# Antibody Fv variants at the helix and loop surface of a RelE/ParE toxin

A helical tyrosine, contacted by two leucines and an asparagine of an antibody light chain, distinguished the modelled site on the target, a type II toxin-antitoxin system RelE/ParE family toxin from Bacteroidota. All structures and binding changes were computed, not measured in the laboratory.

Target sequence: MSKFALEEIDSIRGKQIFSKLIMDGICLFDEFASKLEEQYKSELDAIGYYMEAVANLQSLPDTKFRELKGGKGDVKEYEFKSRHLRVYVMQQKGGKIIVIGGYKNNQSKDILSFRSIKKQFLDSFKDIKS

Starting Fv: VH: QVQLVQSGAEVKKPGSSVKVSCKASGGTFRRYFIHWVRQAPGQGLEWMGGIAPRSGKTDYNQRFKGRVTITADESTSTAYMELSSLRSEDTAVYYCARIDFGPVDDETQDYWGQGTLVTVSS VL: DIVMTQTPLSLSVTPGQPASISCRSSQSLQSYSGLQLLHWYLQKPGQSPQLLIYFASDRASGVPDRFSGSGSGTDFTLKISRVEAEDVGVYYCMQNRQNPLTFGQGTKLEIK

Predicted structure:
Amino acid sequence: MSKFALEEIDSIRGKQIFSKLIMDGICLFDEFASKLEEQYKSELDAIGYYMEAVANLQSLPDTKFRELKGGKGDVKEYEFKSRHLRVYVMQQKGGKIIVIGGYKNNQSKDILSFRSIKKQFLDSFKDIKS
Amino acid sequence: QVQLVQSGAEVKKPGSSVKVSCKASGGTFRRYFIHWVRQAPGQGLEWMGGIAPRSGKTDYNQRFKGRVTITADESTSTAYMELSSLRSEDTAVYYCARIDFGPVDDETQDYWGQGTLVTVSS
Amino acid sequence: DIVMTQTPLSLSVTPGQPASISCRSSQSLQSYSGLQLLHWYLQKPGQSPQLLIYFASDRASGVPDRFSGSGSGTDFTLKISRVEAEDVGVYYCMQNRQNPLTFGQGTKLEIK
Repeated sequence: MSKFALEEIDSIRGKQIFSKLIMDGICLFDEFASKLEEQYKSELDAIGYYMEAVANLQSLPDTKFRELKGGKGDVKEYEFKSRHLRVYVMQQKGGKIIVIGGYKNNQSKDILSFRSIKKQFLDSFKDIKS
Repeated sequence: QVQLVQSGAEVKKPGSSVKVSCKASGGTFRRYFIHWVRQAPGQGLEWMGGIAPRSGKTDYNQRFKGRVTITADESTSTAYMELSSLRSEDTAVYYCARIDFGPVDDETQDYWGQGTLVTVSS
Repeated sequence: DIVMTQTPLSLSVTPGQPASISCRSSQSLQSYSGLQLLHWYLQKPGQSPQLLIYFASDRASGVPDRFSGSGSGTDFTLKISRVEAEDVGVYYCMQNRQNPLTFGQGTKLEIK
């Protein structure tokens, strides 16, 4: 069973707390960001701007931020969008958890990965010993 | 060509309401946030709020104390701003605007309606 | 609310001479991602506002290169290297870092 931690992004100022998911000591979002080709870095900057807008309770159009359809359970799923990039987040009480990033043209596979990681994360709360 | 066409000028009495329309043509209405900005005679610009037309999510400037209601109708590509309990200080030109500062690979959006003069007088 | 303060409020310029307009915000306009969420608009006489500069320094489509923007954090500047008759109007800075979106008071540019 994977071990999870959250790293809060203190520099995102707002009413909602944004955190990055750490799975087995690895932040998958940071790995995506570090390997991102130079031509897409401005798009990731734009997605960071969208995250801060959401943290400040600003409404964004669906072309930038939307809830994903077809998820199971009570934890809402969202995506931040740029022309070529997608960043997948899940709802947390009082904020959002960034799970993974990827390219638009790999979205179907990335959503499956995101949902698998989400399930594993939520299941880790159920393993509380009495 | 993206174009925002607003409804015509209105003269209103204090205490009444006004509803200004903003019809978009030549572009994808549902994809972009529609802002409402007003300008009193000889004064600067004041943001009133806006709407993401597809989701219907709205943002309001709290200065208006719930007097403003912004709606959108995707089927007619039209946004509306209704201001209630009008006061003489609400005399202004009201603009709708489609504004989007996209990433480098998306075009920025900066389209404004022609403005609608609302005059509030007894 | 983020307060946006422009200086000067009025500017009279001989054609061909430079102009400079300052905008200061009560809070930093730098986003988490490093973008400066400060934009410049021009409202020509009898017209709706139009975007000149976004993200502090990026020129909007069709804007001549005699317009340039600079600055970061709380202190921003719009410069016109050579003022032309068509540049007459009121210039506004605007922030969209947080709601409500706010504009500066405006700077009226006139030709001497």

Numbering is sequential along each chain. H: and L: mark the binder's heavy and light chains, and unprefixed residues belong to the target. Initially, the light chain covered Tyr49 and Glu52, while the heavy chain met the loop from Ser59 to Lys64 and reached Arg83. Each design was made from, and compared with, the best so far, termed the reference.

## Heavy-chain contacts along the target loop

H:R31G/H:D59E left the predicted hold on the target far looser than in the starting reference. H:Arg31 had rested against Thr63 with a backbone hydrogen bond, and H:Asp59 had bonded to both the side chain and backbone of Ser59. No reliable pose emerged, and the loss could not be assigned to either mutation. Neither was kept.

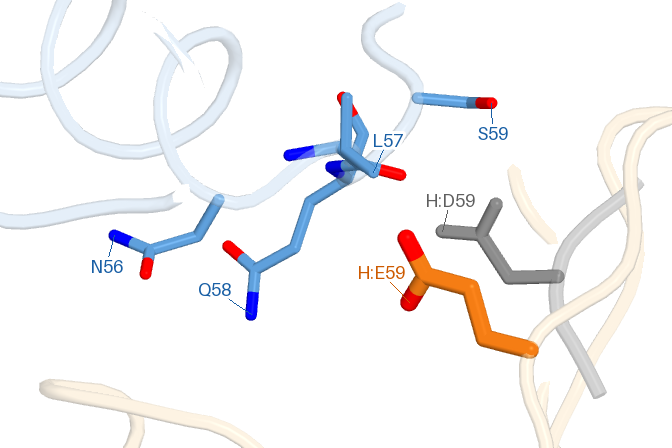
H:D59E is shown with the old side chain in gray, the new one in orange and target residues Asn56 to Ser59 in blue. In every panel, a dashed line is a polar contact in that particular model; the description keeps to bonds found in a majority of the models.

H:R31D appeared to boost predicted binding and became the reference. The aspartate preserved both the packing and the backbone hydrogen bond with Thr63, while H:Pro103 gained a contact with Ser42. An acidic residue may have suited the neighbourhood of Lys64 better than arginine did, although it formed no salt bridge.

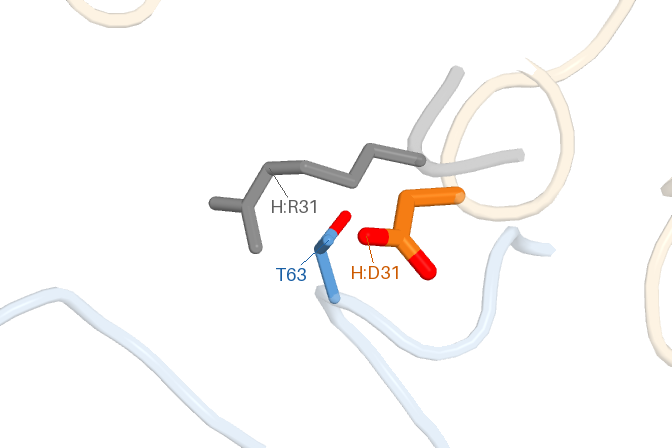
H:R31D is shown beside Thr63.

The next design carried H:K57T/H:D100E. Its computed affinity worsened sharply, and it was discarded. H:Thr57 only grazed Ser59, as the lysine had. H:Glu100 lay against Lys64 without the salt bridge made by aspartate, and contacts of H:Pro103 with Glu43 and H:Glu107 with Arg83 disappeared. The longer acid may have disturbed CDR-H3, but its effect was not isolated.

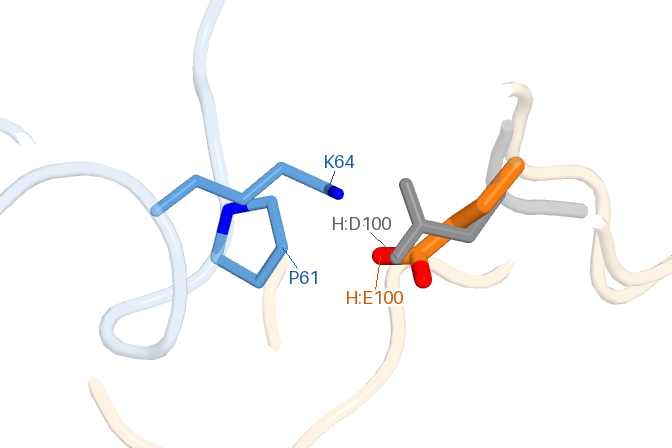
H:D100E is shown with Pro61 and Lys64.

## CDR-H2 and CDR-L1

H:K57L/L:S31G helped predicted binding, and both mutations entered the reference. Both positions were peripheral: the heavy-chain residue traded a faint contact with Ser59 for one with target Leu57, and the light-chain residue went from brushing Tyr49 and Glu52 to brushing only Glu52. The pose shifted, moving H:Asp31 from Thr63 to Pro61 and bringing H:Phe33 against target Leu57 and Gln58. The mutated residues' own contacts did not explain the gain.

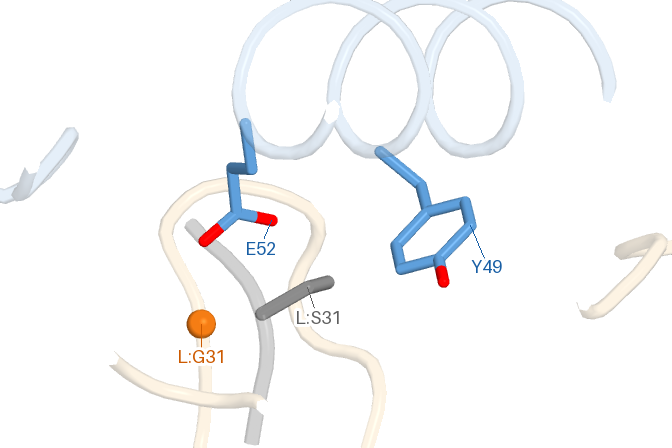
L:S31G is shown with Tyr49 and Glu52.

With H:R54D/L:Q30Y, binding was expected to be much poorer, and the reference stood. H:Arg54 had formed a salt bridge with Asp62. Its replacement packed against Pro61 and Asp62 and bonded to the Asp62 backbone, bringing two negative charges together. L:Tyr30 skimmed Arg13 and Glu52, where glutamine had made no lasting contact. Losses elsewhere included the hydrogen bond from L:Asn99 to Asn56. This design could not separate the two mutations.

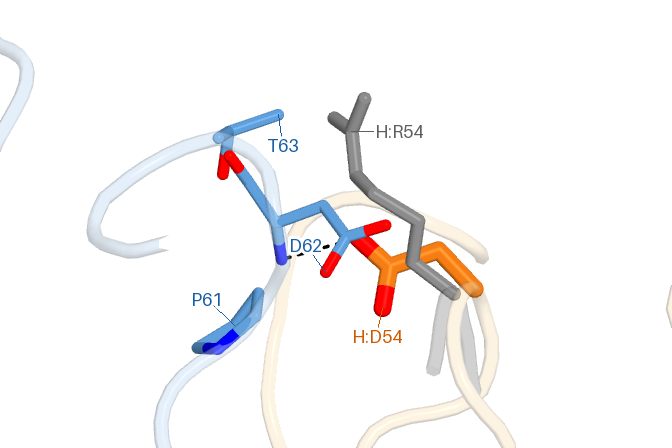
H:R54D is shown with Pro61, Asp62 and Thr63, with the old binder superposed on the new pose.

The reversion H:L57K left the modelled hold about as it was and was not adopted. Lysine lay at the fringe of Ser59 and Phe65 instead of target Leu57, and the pose shifted back, returning H:Asp31 to Thr63. The earlier gain therefore probably came from L:S31G, perhaps through the backbone freedom of glycine.

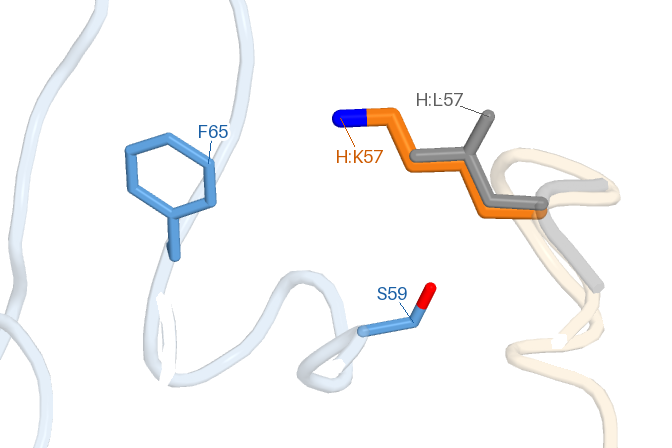
H:L57K is shown with Ser59 and Phe65, with the old binder superposed on the new pose.

## Packing around Ser59 and the Tyr49 helix

In the predictions, H:F33P/L:A56V appeared to compromise binding severely, and it was dropped. H:Phe33 had covered target Leu57 and Gln58, whereas proline reached only Gln58. Neither L:Ala56 nor L:Val56 engaged the target consistently. Lost aromatic surface or a constrained CDR-H1 backbone was a plausible cause, although an indirect effect of the valine remained possible.

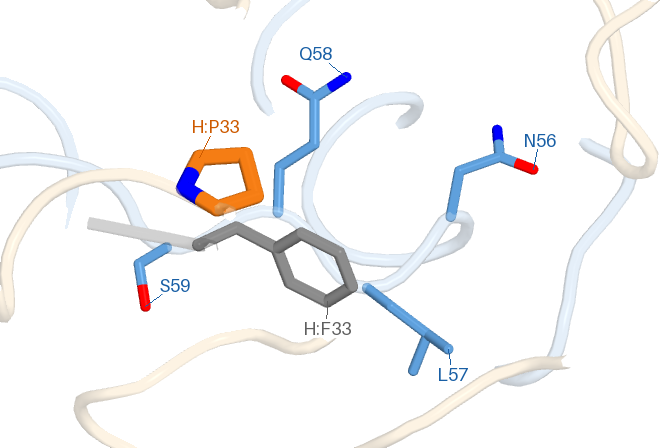
H:F33P is shown with Asn56, Leu57, Gln58 and Ser59 of the target.

L:S33A was evaluated alone. Predicted affinity fell steeply, so serine was retained. It had nestled against Gly48 and Tyr49 and bonded to Glu52 through both side chain and backbone, whereas alanine contacted only Asp45. The adjacent L:Tyr32 also lost its contacts with Ser11 and Glu52, suggesting that the serine hydroxyl helped seat this stretch of CDR-L1.

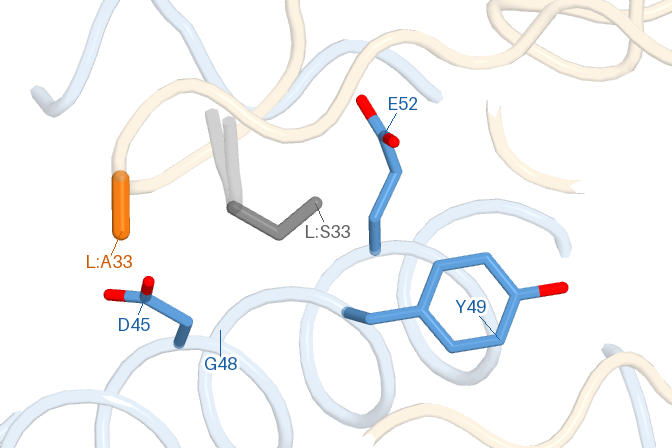
L:S33A is shown with Asp45, Gly48, Tyr49 and Glu52.

H:P53T made little difference to predicted binding and was not carried forward. Proline and threonine both made only marginal contact with Ser59. Packing of H:Asp59 on target Leu57 and the bond from L:Asn99 to Asn56 were lost, implying that neither was essential.

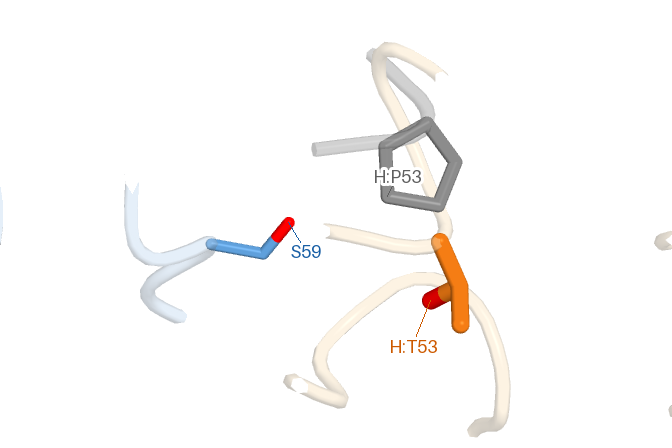
H:P53T is shown beside Ser59.

With H:F33Y/L:S33L, much poorer binding was expected, and the pair was rejected. No dependable pose showed what became of the phenylalanine's packing on Leu57 and Gln58 or the serine's bonds to Glu52. Leucine, like alanine, offered no polar group to the acidic helix, but the tyrosine could also have contributed.

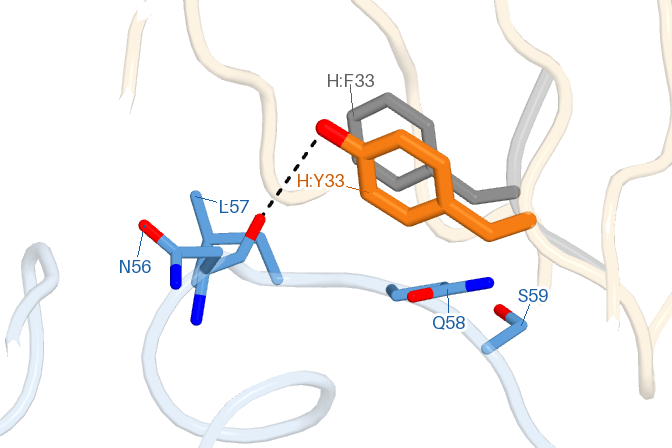
H:F33Y is shown with target residues Asn56 to Ser59.

## The CDR3 loops and surrounding contacts

H:D106N left the predicted hold far looser, and the reference kept its aspartate. That residue had hydrogen-bonded to Tyr50 and leaned on Lys64, whereas asparagine made no persistent contact. L:Ser33 gained packing on Asp45, which evidently did not compensate. Because the two side chains are similar in size, the result pointed to a need for the carboxylate, as a hydrogen-bond acceptor or as a charge near Lys64.

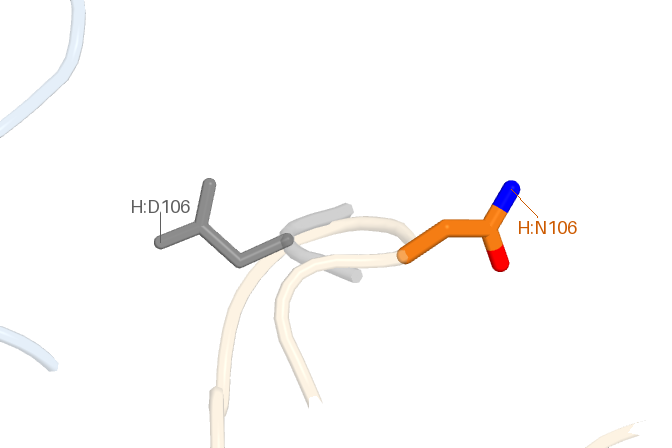
H:D106N is shown with the old binder superposed on the new pose and no target residue near enough to draw.

L:S33R/L:N99R appeared neutral for computed binding, and the reference was unchanged. L:Arg33 gave up the serine's contacts with Gly48, Tyr49 and Glu52, but lay along Leu44 and Asp45 and formed a salt bridge with the latter. L:Arg99 kept the asparagine's packing on Asn56 and its bond to that residue's backbone. The salt bridge may have replaced the lost polar anchor, as alanine and leucine could not, although compensation by L:Arg99 was not excluded.

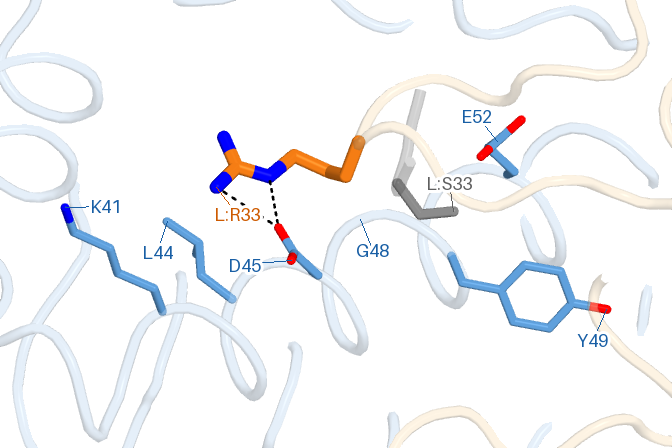
L:S33R is shown with nearby target residues including Leu44, Asp45, Tyr49 and Glu52.

Another design combined L:F55I/L:Q98W. Modelled affinity worsened greatly, and it was set aside. L:Phe55 had packed against Tyr49, and L:Gln98 against Arg13. The variant could not be placed with confidence, so neither the loss of an aromatic partner for Tyr49 nor crowding by tryptophan could be confirmed as the cause.

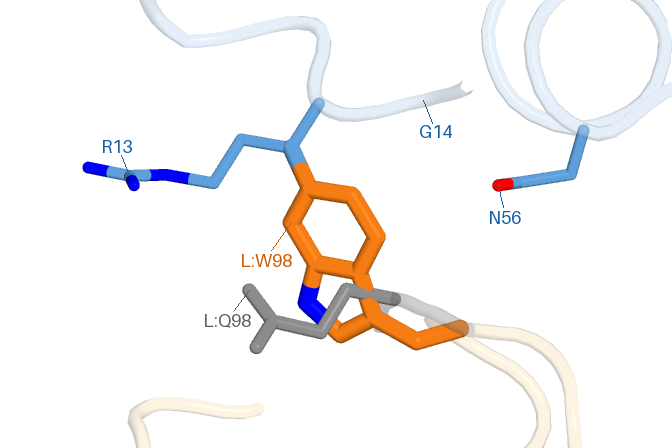
L:Q98W is shown with Arg13, Gly14 and Asn56.

H:D106S/L:Y32N hurt predicted binding badly and was not retained. It removed the carboxylate beside Tyr50 and Lys64, together with a ring that had spanned Ile9, Ser11, Ile12, Gly48 and Glu52. The new pose was too uncertain to interpret. Given the result for H:D106N, losing the acid may have sufficed, leaving the tyrosine's share unresolved.

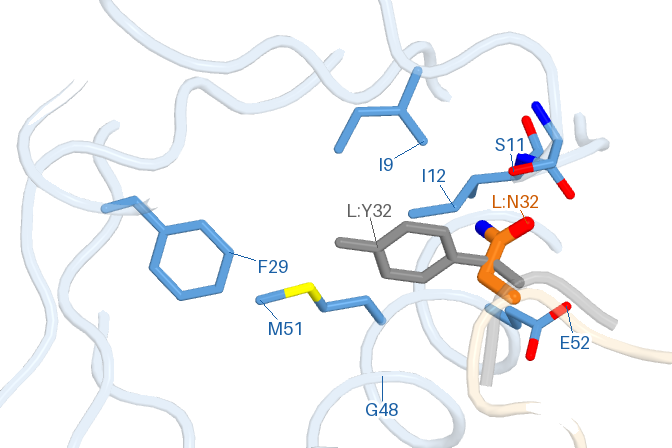
L:Y32N is shown with target residues including Ile9, Ile12, Gly48 and Glu52, with the variant superposed on the earlier design's pose.

With H:R54D/H:G102S, binding was expected to be better, and this design became the reference. H:Asp54 again exchanged the salt bridge for packing on Pro61 and Asp62 and a bond to the Asp62 backbone, despite the like charges. Neither H:Gly102 nor H:Ser102 held a stable target contact. The pose shifted, restoring the bonds from H:Asp31 to Thr63 and H:Asp59 to the Ser59 backbone. Since H:R54D had fared much worse alongside L:Q30Y, its partner evidently mattered: that tyrosine may have been harmful, or this serine may have helped shape CDR-H3.

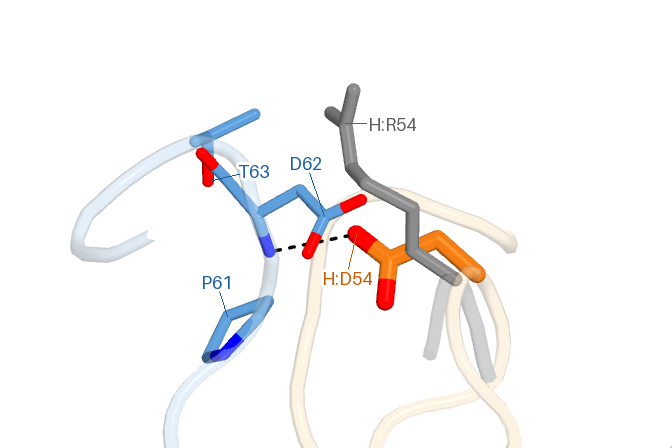
H:R54D is shown near Pro61, Asp62 and Thr63, with the old binder overlaid on the new pose.

## The assembled interface

The best design carried H:R31D/H:R54D/H:K57L/H:G102S/L:S31G. Its predicted binding was far better than that of the starting Fv, and its interface was modelled with confidence.

Final Fv: VH: QVQLVQSGAEVKKPGSSVKVSCKASGGTFRDYFIHWVRQAPGQGLEWMGGIAPDSGLTDYNQRFKGRVTITADESTSTAYMELSSLRSEDTAVYYCARIDFSPVDDETQDYWGQGTLVTVSS VL: DIVMTQTPLSLSVTPGQPASISCRSSQSLQGYSGLQLLHWYLQKPGQSPQLLIYFASDRASGVPDRFSGSGSGTDFTLKISRVEAEDVGVYYCMQNRQNPLTFGQGTKLEIK

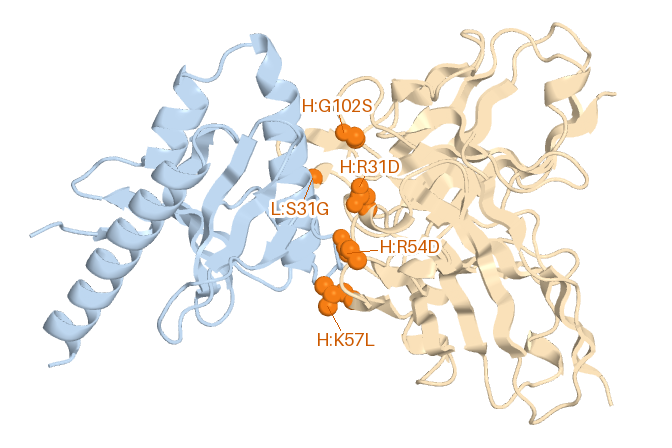
The final complex is shown with the target in pale blue, the binder in pale orange and side chains that differ from the start as orange spheres.

On the helix, the predictions favored a light chain that enclosed Tyr49 with hydrophobic L:Leu35, L:Leu37 and L:Phe55 and bonded to it through L:Asn96. Aromatic L:Tyr32 covered Ile12 and Gly48, and basic L:Arg97 paired with Glu52, although none of these residues was tested alone. Within CDR-L1, flexible L:Gly31 and polar L:Ser33 were favored, with arginine tolerated at the latter position in one pairing.

Along the target loops, the predictions favored an acidic heavy chain, with H:Asp31 at Thr63, H:Asp59 at Ser59, H:Asp100 at Lys64 and H:Glu107 at Arg83, supported by the ring of H:Phe33. H:Asp106 was preferred over neutral replacements even though its contacts varied with the pose, and H:Asp54 was favored only in the design that also carried H:Ser102. The clearest changes to avoid were a nonpolar residue in place of L:Ser33 and neutralization of H:Asp106. Paired mutations argued more tentatively against replacing the interface aromatics or lengthening H:Asp59 and H:Asp100.